# Editing a minibinder against a winged helix-turn-helix regulator

The starting design is a 69-residue minibinder that lays its second and third helices against a winged helix-turn-helix transcriptional regulator from an Alphaproteobacteria bacterium. All structures and binding outcomes here are computed predictions, not laboratory measurements.

Target sequence: MSVPAHKSDTKVYRLEDQIGYLLGRAQAVALGNLRRDMGDLDLTPPQLGAILKLMEVGQLSQNELGRQSGMKPATVHGVIQRLQKRGLVATAPSPDDQRRHLVSLTQSGRAMALTLADHSRRAAEKTLSPLNEAEQQELADYLRRIVPA

Starting binder: MDYFERKLKELSYLANNPEYRKKNRKYLYKEYEKLSNQIEEARKAGKLTREDYVKYEMMLEAIVEAISQ

Predicted structure:
């Protein structure tokens, strides 16, 4: 009884109380709300994040885009390549360092970004709707503290 | 299992094998680029559902990360 892993034994350790599990579930809810608002979106989450960050900032080096979007260098490189193949972003060598590539949205990329921003805003409102405004602000602040700059 | 999913799973398997990856990194990147181009051509031609396209793109993102290890 006490030795076998039964339901009573698992009540001491609860998966649903683990922060990693909670964050994963919240992410799934947020992504689900985004997909429902956008319908058949043709973007992965990293691709969407990159497009929205570029709309916010305008132009960034590849490495800076990766850092600001939470992507590893190989991942951000692949994301940029695929967005470039779709005509949504453009790259150019930096004047100051030929090994740095500056990334910006094309005209088509900007049009996509505006549509995505509206969907993202509505989806975020739905995701956070169980929280009041103060709680939403606090949640964002707490998450910023644990996410590397 | 369709053609792209099968090819992507095969490439993922190879890219996640450290011994094979170390000896064949250039080949893996070449196959990655080939599949990436084929998937984009299929998207342009309207031959993929949006759900399938996004699934394949996520697999490509994981594969390039694995190849770069």
């Amino acid at each position: 009884m006490s030795v076998p892993a039964h339901k009573s034994d698992t009540k001491v350790y609860r998966l649903e109380d683990q922060i990693g599990y909670l964050l994963g579930r919240a992410q799934a809810v947020a992504l689900g709300n985004l997909r429902r608002d956008m319908g058949d979106l043709d973007l992965t989450p990293p691709q969407l994040g990159a497009i929205l960050k570029l709309m916010e900032v305008g132009q960034l080096s590849q490495n800076e885009l990766g850092r600001q979007s939470g992507m590893k260098p190989a991942t951000v490189h692949g994301v940029i390549q695929r967005l470039q193949k779709r005509g949504l972003v453009a790259t150019a060598p930096s004047p100051d360092d030929q090994r740095r590539h500056l990334v910006s949205l094309t005209q088509s990329g900007r049009a996509m970004a505006l549509t995505l921003a509206d969907h993202s805003r509505r989806a975020a409102e739905k995701t956070l709707s169980p929280l009041n405004e103060a709680e939403q602000q606090e949640l964002a602040d707490y998450l910023r503290r644990i996410v590397p700059a | 299992m369709d053609y792209f999913e099968r090819k992507l799973k095969e490439l993922s398997y190879l890219a996640n094998n450290p011994e094979y990856r170390k000896k064949n990194r250039k080949y893996l990147y070449k196959e990655y680029e080939k599949l990436s181009n084929q998937i984009e051509e299929a998207r342009k031609a309207g031959k993929l559902t949006r759900e399938d396209y996004v699934k394949y793109e996520m697999m490509l993102e994981a594969i390039v990360e694995a190849i770069s290890q």

Helix 3 supplies most of the interface. It runs from binder Arg50, beside the target's acidic Asp40 and Asp42, to binder Glu65, which pairs with target Lys72. In between, binder Glu57 meets target Gln47 and Arg82, and binder Glu61 hydrogen-bonds to target Thr44. Helix 2 faces the target's basic Lys85 and Arg86.

Each variant is made from the best design so far, called the parent, and compared with it. Edits always refer to binder residues.

## The C-terminal end and target Lys72

With p.Gln69Asp, the variant ranks about level with the parent. The binder's terminal glutamine has no steady partner, and the aspartate only grazes target Lys72. The charges are complementary, but so marginal a contact apparently adds little, and the edit is not kept.

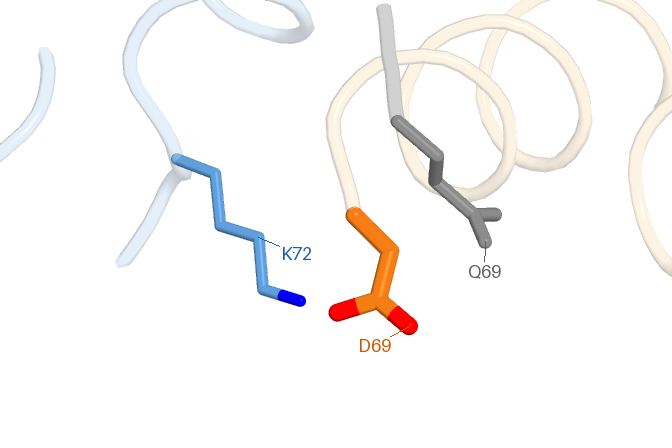
The p.Gln69Asp edit near target Lys72, with the old side chain gray, the new one orange and the target residue blue. In every panel, a dashed line is a polar contact in that particular model; the text follows the consensus of the predictions, so the two can differ.

The p.Glu65Leu variant scores below the parent. Glutamate lies against target Lys72 and forms a salt bridge with it, whereas the leucine variant cannot be placed reliably on the target. Leucine has no charge to offer the lysine, so losing that pairing is a likely cause.

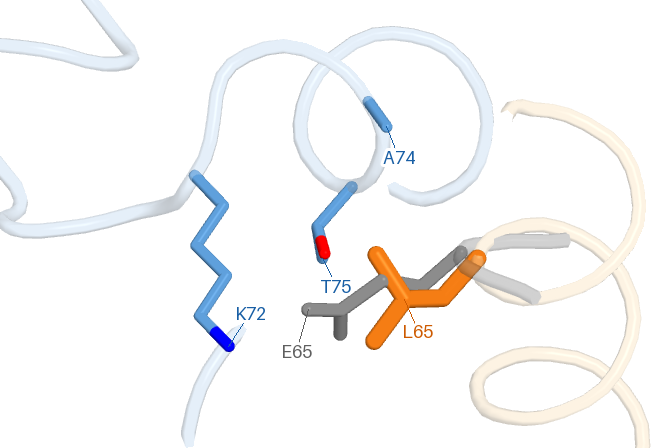
The p.Glu65Leu edit with target Lys72, Ala74 and Thr75.

## Along the target's basic helix

Predicted affinity falls with p.Glu40Trp. The original glutamate only brushes target Lys85 and Arg86, yet with tryptophan the binding arrangement becomes uncertain. An acid may help near these positive residues even without close contact, or the large indole may not fit.

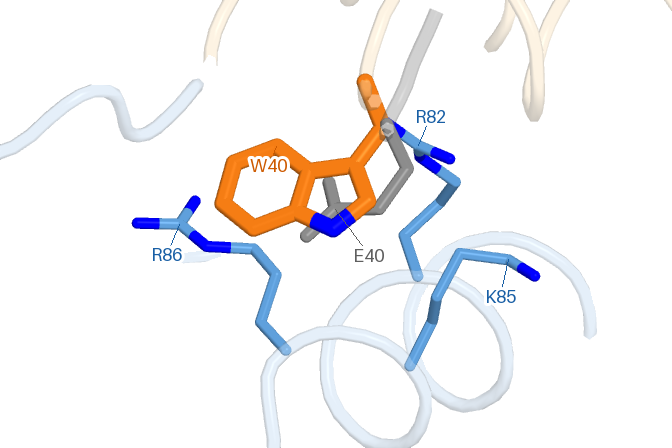
The p.Glu40Trp edit with target Arg82, Lys85 and Arg86.

The p.Glu57Asn variant ranks higher and becomes the parent. Glutamate hydrogen-bonds to target Gln47 and forms a salt bridge with target Arg82, while the shorter, neutral asparagine hydrogen-bonds to both. An amide can donate as well as accept hydrogen bonds, which may suit this pair of partners. The gain comes even though binder Glu33 also loses its salt bridge to target Lys85.

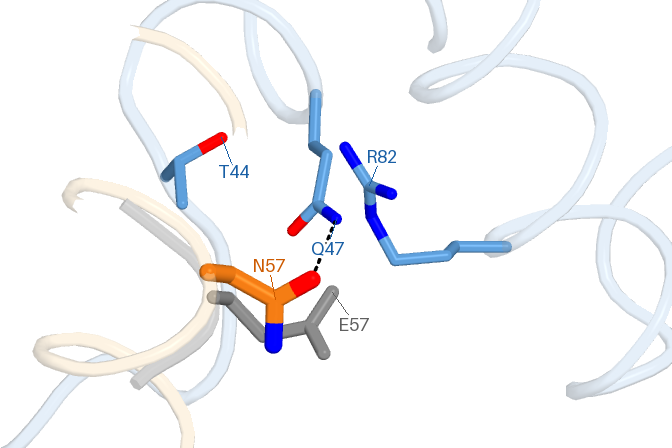
The p.Glu57Asn edit with target Thr44, Gln47 and Arg82.

Making p.Tyr53Phe is expected to reduce affinity. The parent's tyrosine rests against target Arg86, and the phenylalanine variant has no dependable placement. Only the hydroxyl is removed, which suggests that the ring's polar tip matters, although no specific hydrogen bond accounts for it.

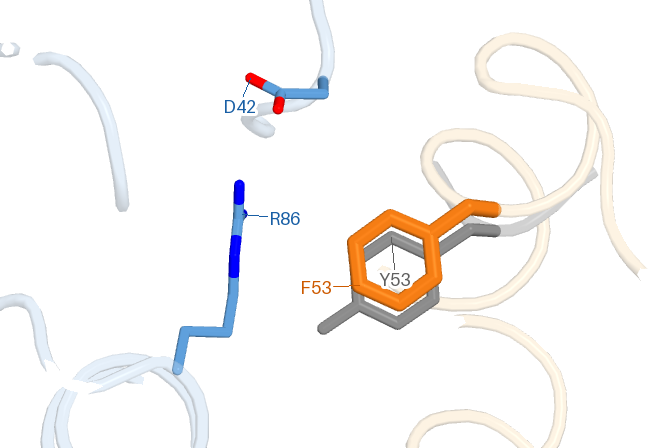
The p.Tyr53Phe edit with target Asp42 and Arg86.

## The flanks of the interface

Combining p.Glu40Leu with p.Glu65Asp gives a variant that scores far below the parent. Before the edits, binder Glu40 leans on target Lys85 and binder Glu65 pairs with target Lys72; afterward, the complex is too uncertain to read. One edit removes an acid beside a lysine and the other shortens one, and this variant cannot separate their effects.

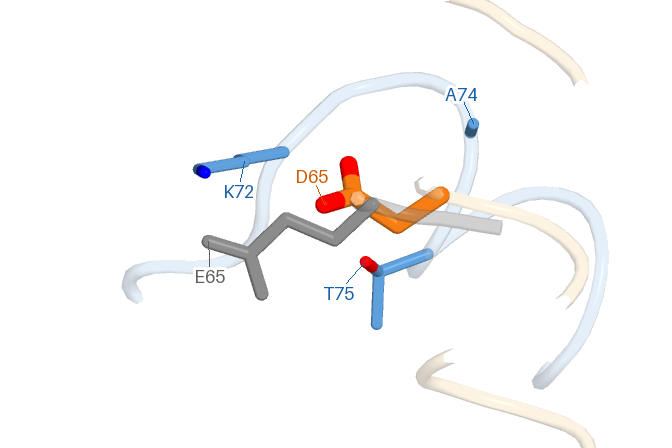
The p.Glu65Asp edit with target Lys72, Ala74 and Thr75.

The p.Ser68Asp variant is inferior by the score. Aspartate settles against target Ala74, which serine only skims, and binder Arg50, Leu60 and Val64 gain contacts too. However, binder Glu65 loses its salt bridge to target Lys72. A second acid one turn away may disturb that pairing, at a cost the added contacts do not repay.

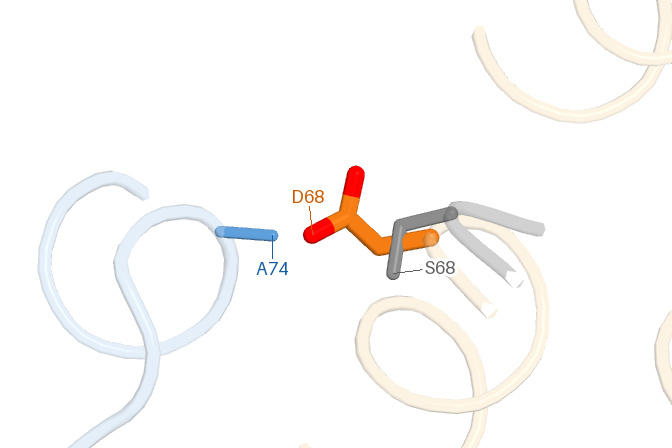
The p.Ser68Asp edit beside target Ala74.

With p.Asn37Phe, the design ranks lower. Asparagine hydrogen-bonds to target Lys85, and the phenylalanine variant finds no well-defined position on the target. The ring has no oxygen to accept that bond and adds considerable bulk, either of which could be responsible.

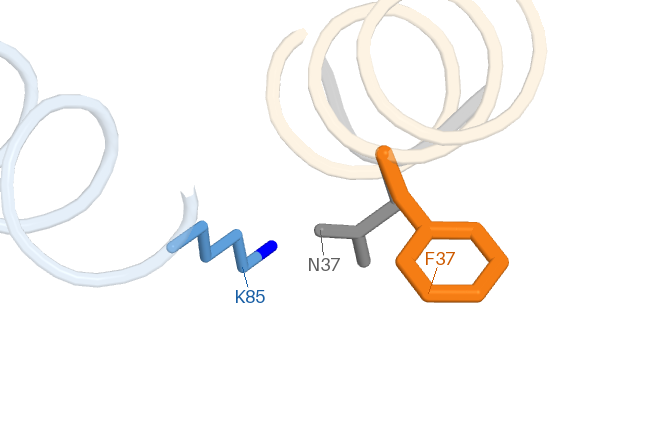
The p.Asn37Phe edit beside target Lys85.

When p.Arg50Lys is paired with p.Glu65Asp, predicted affinity rises sharply, and both edits are carried forward. The local contacts hardly change: lysine lies against target Asp42 as arginine does, and aspartate keeps the salt bridge to target Lys72. Elsewhere, binder Leu60 now meets target Arg82 and binder Val64 meets target Ala74.

Shorter side chains of the same charge may let helix 3 sit closer, though neither edit can take the credit alone. Since Asp65 is tolerated here, p.Glu40Leu becomes the likelier culprit in the earlier pair, unless the aspartate depends on Lys50.

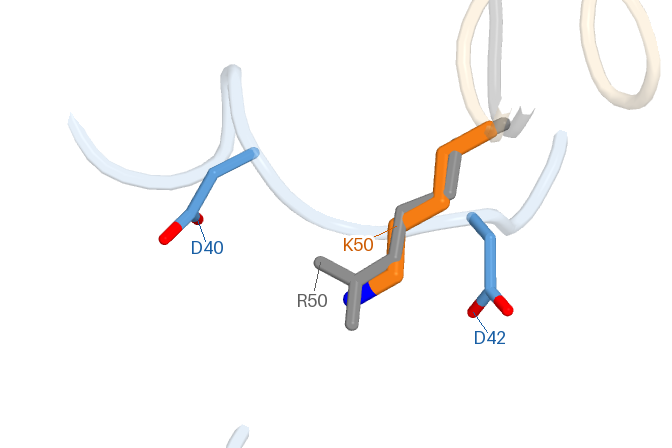
The p.Arg50Lys edit with target Asp40 and Asp42.

## The middle of helix 3 and the target's acidic loop

The p.Glu61Asp variant scores below the new parent. Glutamate hydrogen-bonds to target Thr44 and fits against target Pro46 and Val79. Aspartate, one methylene shorter, instead touches target Thr75 and forms a salt bridge with target Arg82. Among other shifts, binder Asn57 loses its bond to target Gln47 and binder Leu60 leaves target Arg82. Reach appears to matter here, since charge is unchanged.

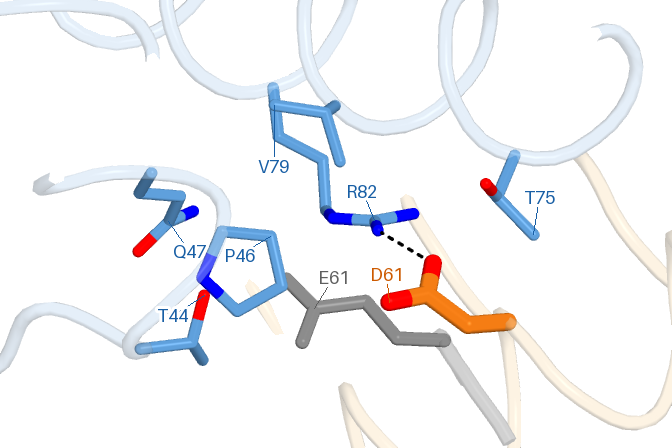
The p.Glu61Asp edit with target Thr44, Pro46, Gln47, Thr75, Val79 and Arg82.

With p.Arg43Trp, the variant ranks far lower. The binder's arginine lies against target Arg86 despite their like charges, while tryptophan contacts target Asp42 instead. Removing an apparent repulsion therefore need not help. Arginines can stack on each other, and a positive charge may also suit the nearby acidic loop better than an indole does.

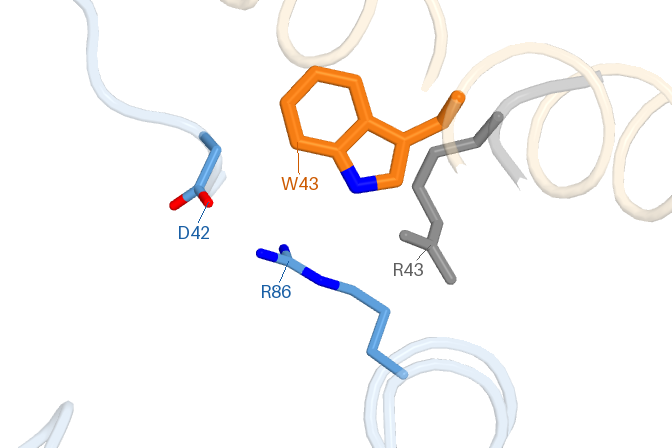
The p.Arg43Trp edit with target Asp42 and Arg86.

Together, p.Lys50Leu and p.Leu60Arg are expected to reduce affinity greatly. In the parent, Lys50 touches target Asp42 and Leu60 touches target Arg82; the variant yields no trustworthy complex. One edit removes a positive charge beside an acid and the other puts one beside an arginine, so either or both could be at fault.

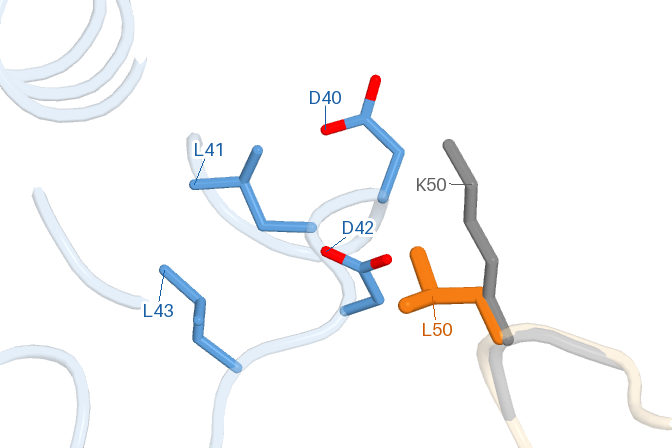
The p.Lys50Leu edit, with the variant laid onto the parent's pose, near target Asp40, Leu41, Asp42 and Leu43.

The p.Val64Tyr variant is far inferior by the score. Valine sits against target Ala74 and Thr75, whereas tyrosine extends to target His77 and Gly78 and hydrogen-bonds to the histidine. Binder Glu61 also loses contact with target Pro46. The large ring probably unsettles the helix, outweighing its new bond.

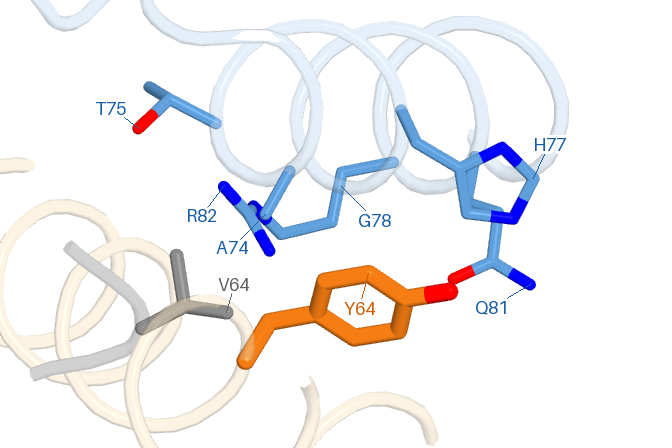
The p.Val64Tyr edit with target Ala74, Thr75, His77, Gly78, Gln81 and Arg82.

## Target Lys85 and Lys72

Predicted affinity falls with p.Asn37Leu. The hydrogen bond to target Lys85 gives way to a glancing contact, and binder Leu60 comes off target Arg82. Leucine is much nearer to asparagine in size than phenylalanine is, so the two variants together point to the missing polar group more than to bulk.

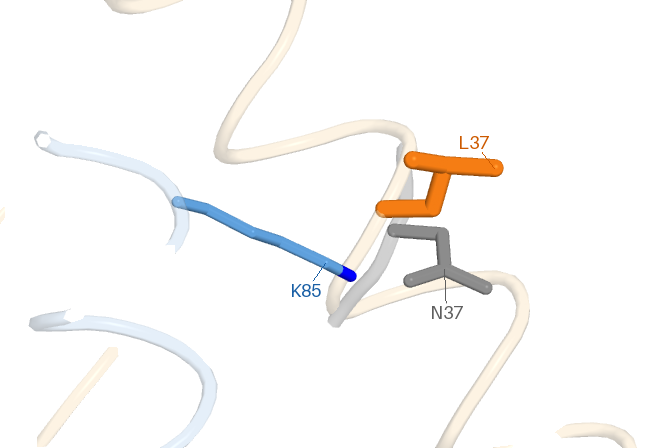
The p.Asn37Leu edit beside target Lys85.

Applied to the current parent, p.Gln69Asp ranks higher and is kept. Where glutamine has no stable contact, aspartate now forms a salt bridge with target Lys72, and binder Asp65 adds a backbone hydrogen bond to the same lysine. This edit makes no clear difference in the starting design. The intervening edits, perhaps the shortening at position 65, seem to bring the lysine within reach of both acids.

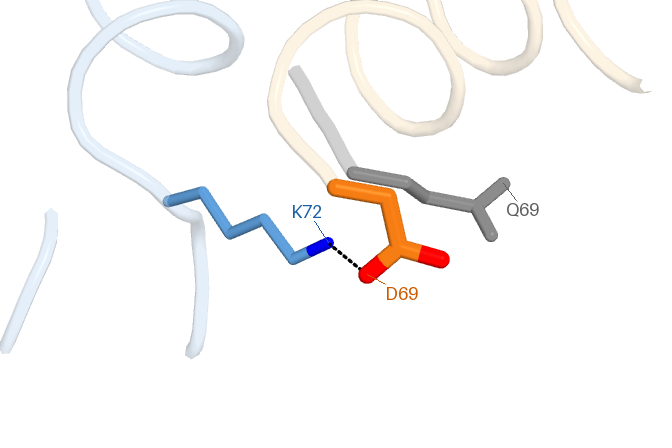
The p.Gln69Asp edit beside target Lys72.

## Around target Arg82

The variant carrying p.Tyr32Trp and p.Arg43Asn scores below the parent. Tyrosine's hydrogen bond to target Arg82 is replaced by tryptophan's contact with target Gly78, and asparagine has no steady partner where arginine meets target Arg86. Binder Ser36, Glu40 and Asp65 gain polar contacts, but binder Val54 and Val64 part from target Thr44 and Thr75, respectively. The interface seems to shift, and neither edit can be blamed alone.

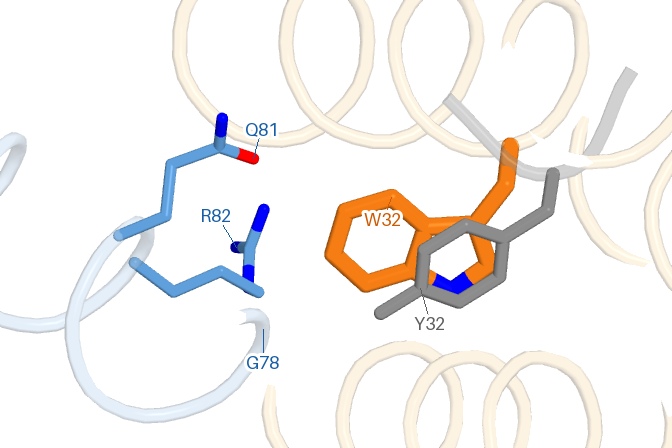
The p.Tyr32Trp edit with target Gly78, Gln81 and Arg82.

With p.Asn57Ile and p.Leu60Phe, predicted affinity falls steeply. The parent's Asn57 hydrogen-bonds to target Gln47 and Arg82, with Leu60 against that same arginine, but the variant has no reliable binding geometry. Isoleucine's side chain cannot make those bonds and phenylalanine may crowd the site, though their separate costs are unknown.

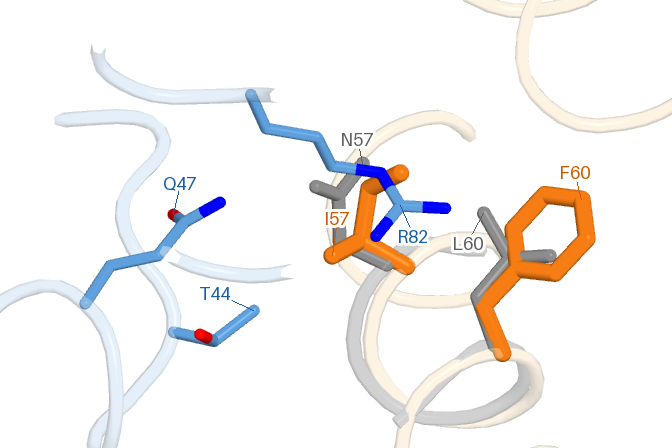
The p.Asn57Ile and p.Leu60Phe edits with target Thr44, Gln47 and Arg82.

The p.Tyr32His variant ranks lower. Tyrosine hydrogen-bonds to target Arg82, which histidine scarcely reaches. Histidine is also aromatic and polar, but it is probably too short to put an acceptor where the tyrosine hydroxyl sits.

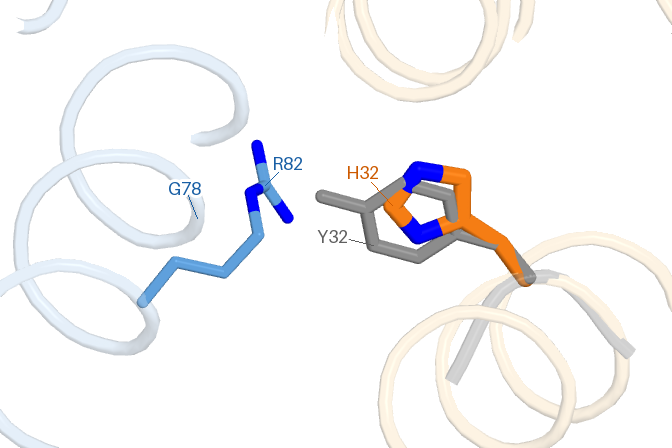
The p.Tyr32His edit with target Gly78 and Arg82.

## The whole interface

The best design carries p.Arg50Lys, p.Glu57Asn, p.Glu65Asp and p.Gln69Asp. It ranks far above the starting design, and its interface is predicted with confidence.

Final binder: MDYFERKLKELSYLANNPEYRKKNRKYLYKEYEKLSNQIEEARKAGKLTKEDYVKYNMMLEAIVDAISD

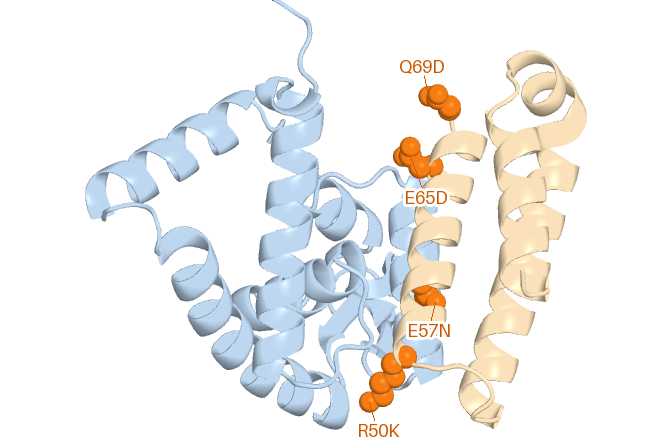
The final complex, with the target pale blue, the binder pale orange and the side chains that differ from the start as orange spheres.

At the center of helix 3, the predictions favor polar side chains of particular lengths: asparagine at binder position 57 to bridge target Gln47 and Arg82, and glutamate at 61 to reach target Thr44. Around them, binder Val54, Met58, Leu60 and Val64 provide nonpolar contact, with valine much preferred to tyrosine at 64. The ends favor complementary charges, with binder Lys50 at target Asp40 and Asp42, and binder Asp65 and Asp69 at target Lys72.

Along the target's basic helix, the predictions favor keeping the binder's polar groups. Binder Tyr32 and Ser36 bond to target Arg82, binder Asn37 and Glu40 meet target Lys85, and binder Arg43 and Tyr53 lie against target Arg86.

The main thing to avoid is replacing these polar or charged residues with hydrophobic or bulky aromatic ones, since every variant that does so ranks lower. A new hydrogen bond or salt bridge is also no guarantee of higher predicted affinity when it displaces existing contacts. The predictions favor small adjustments of length and charge that leave the rest of the interface seated.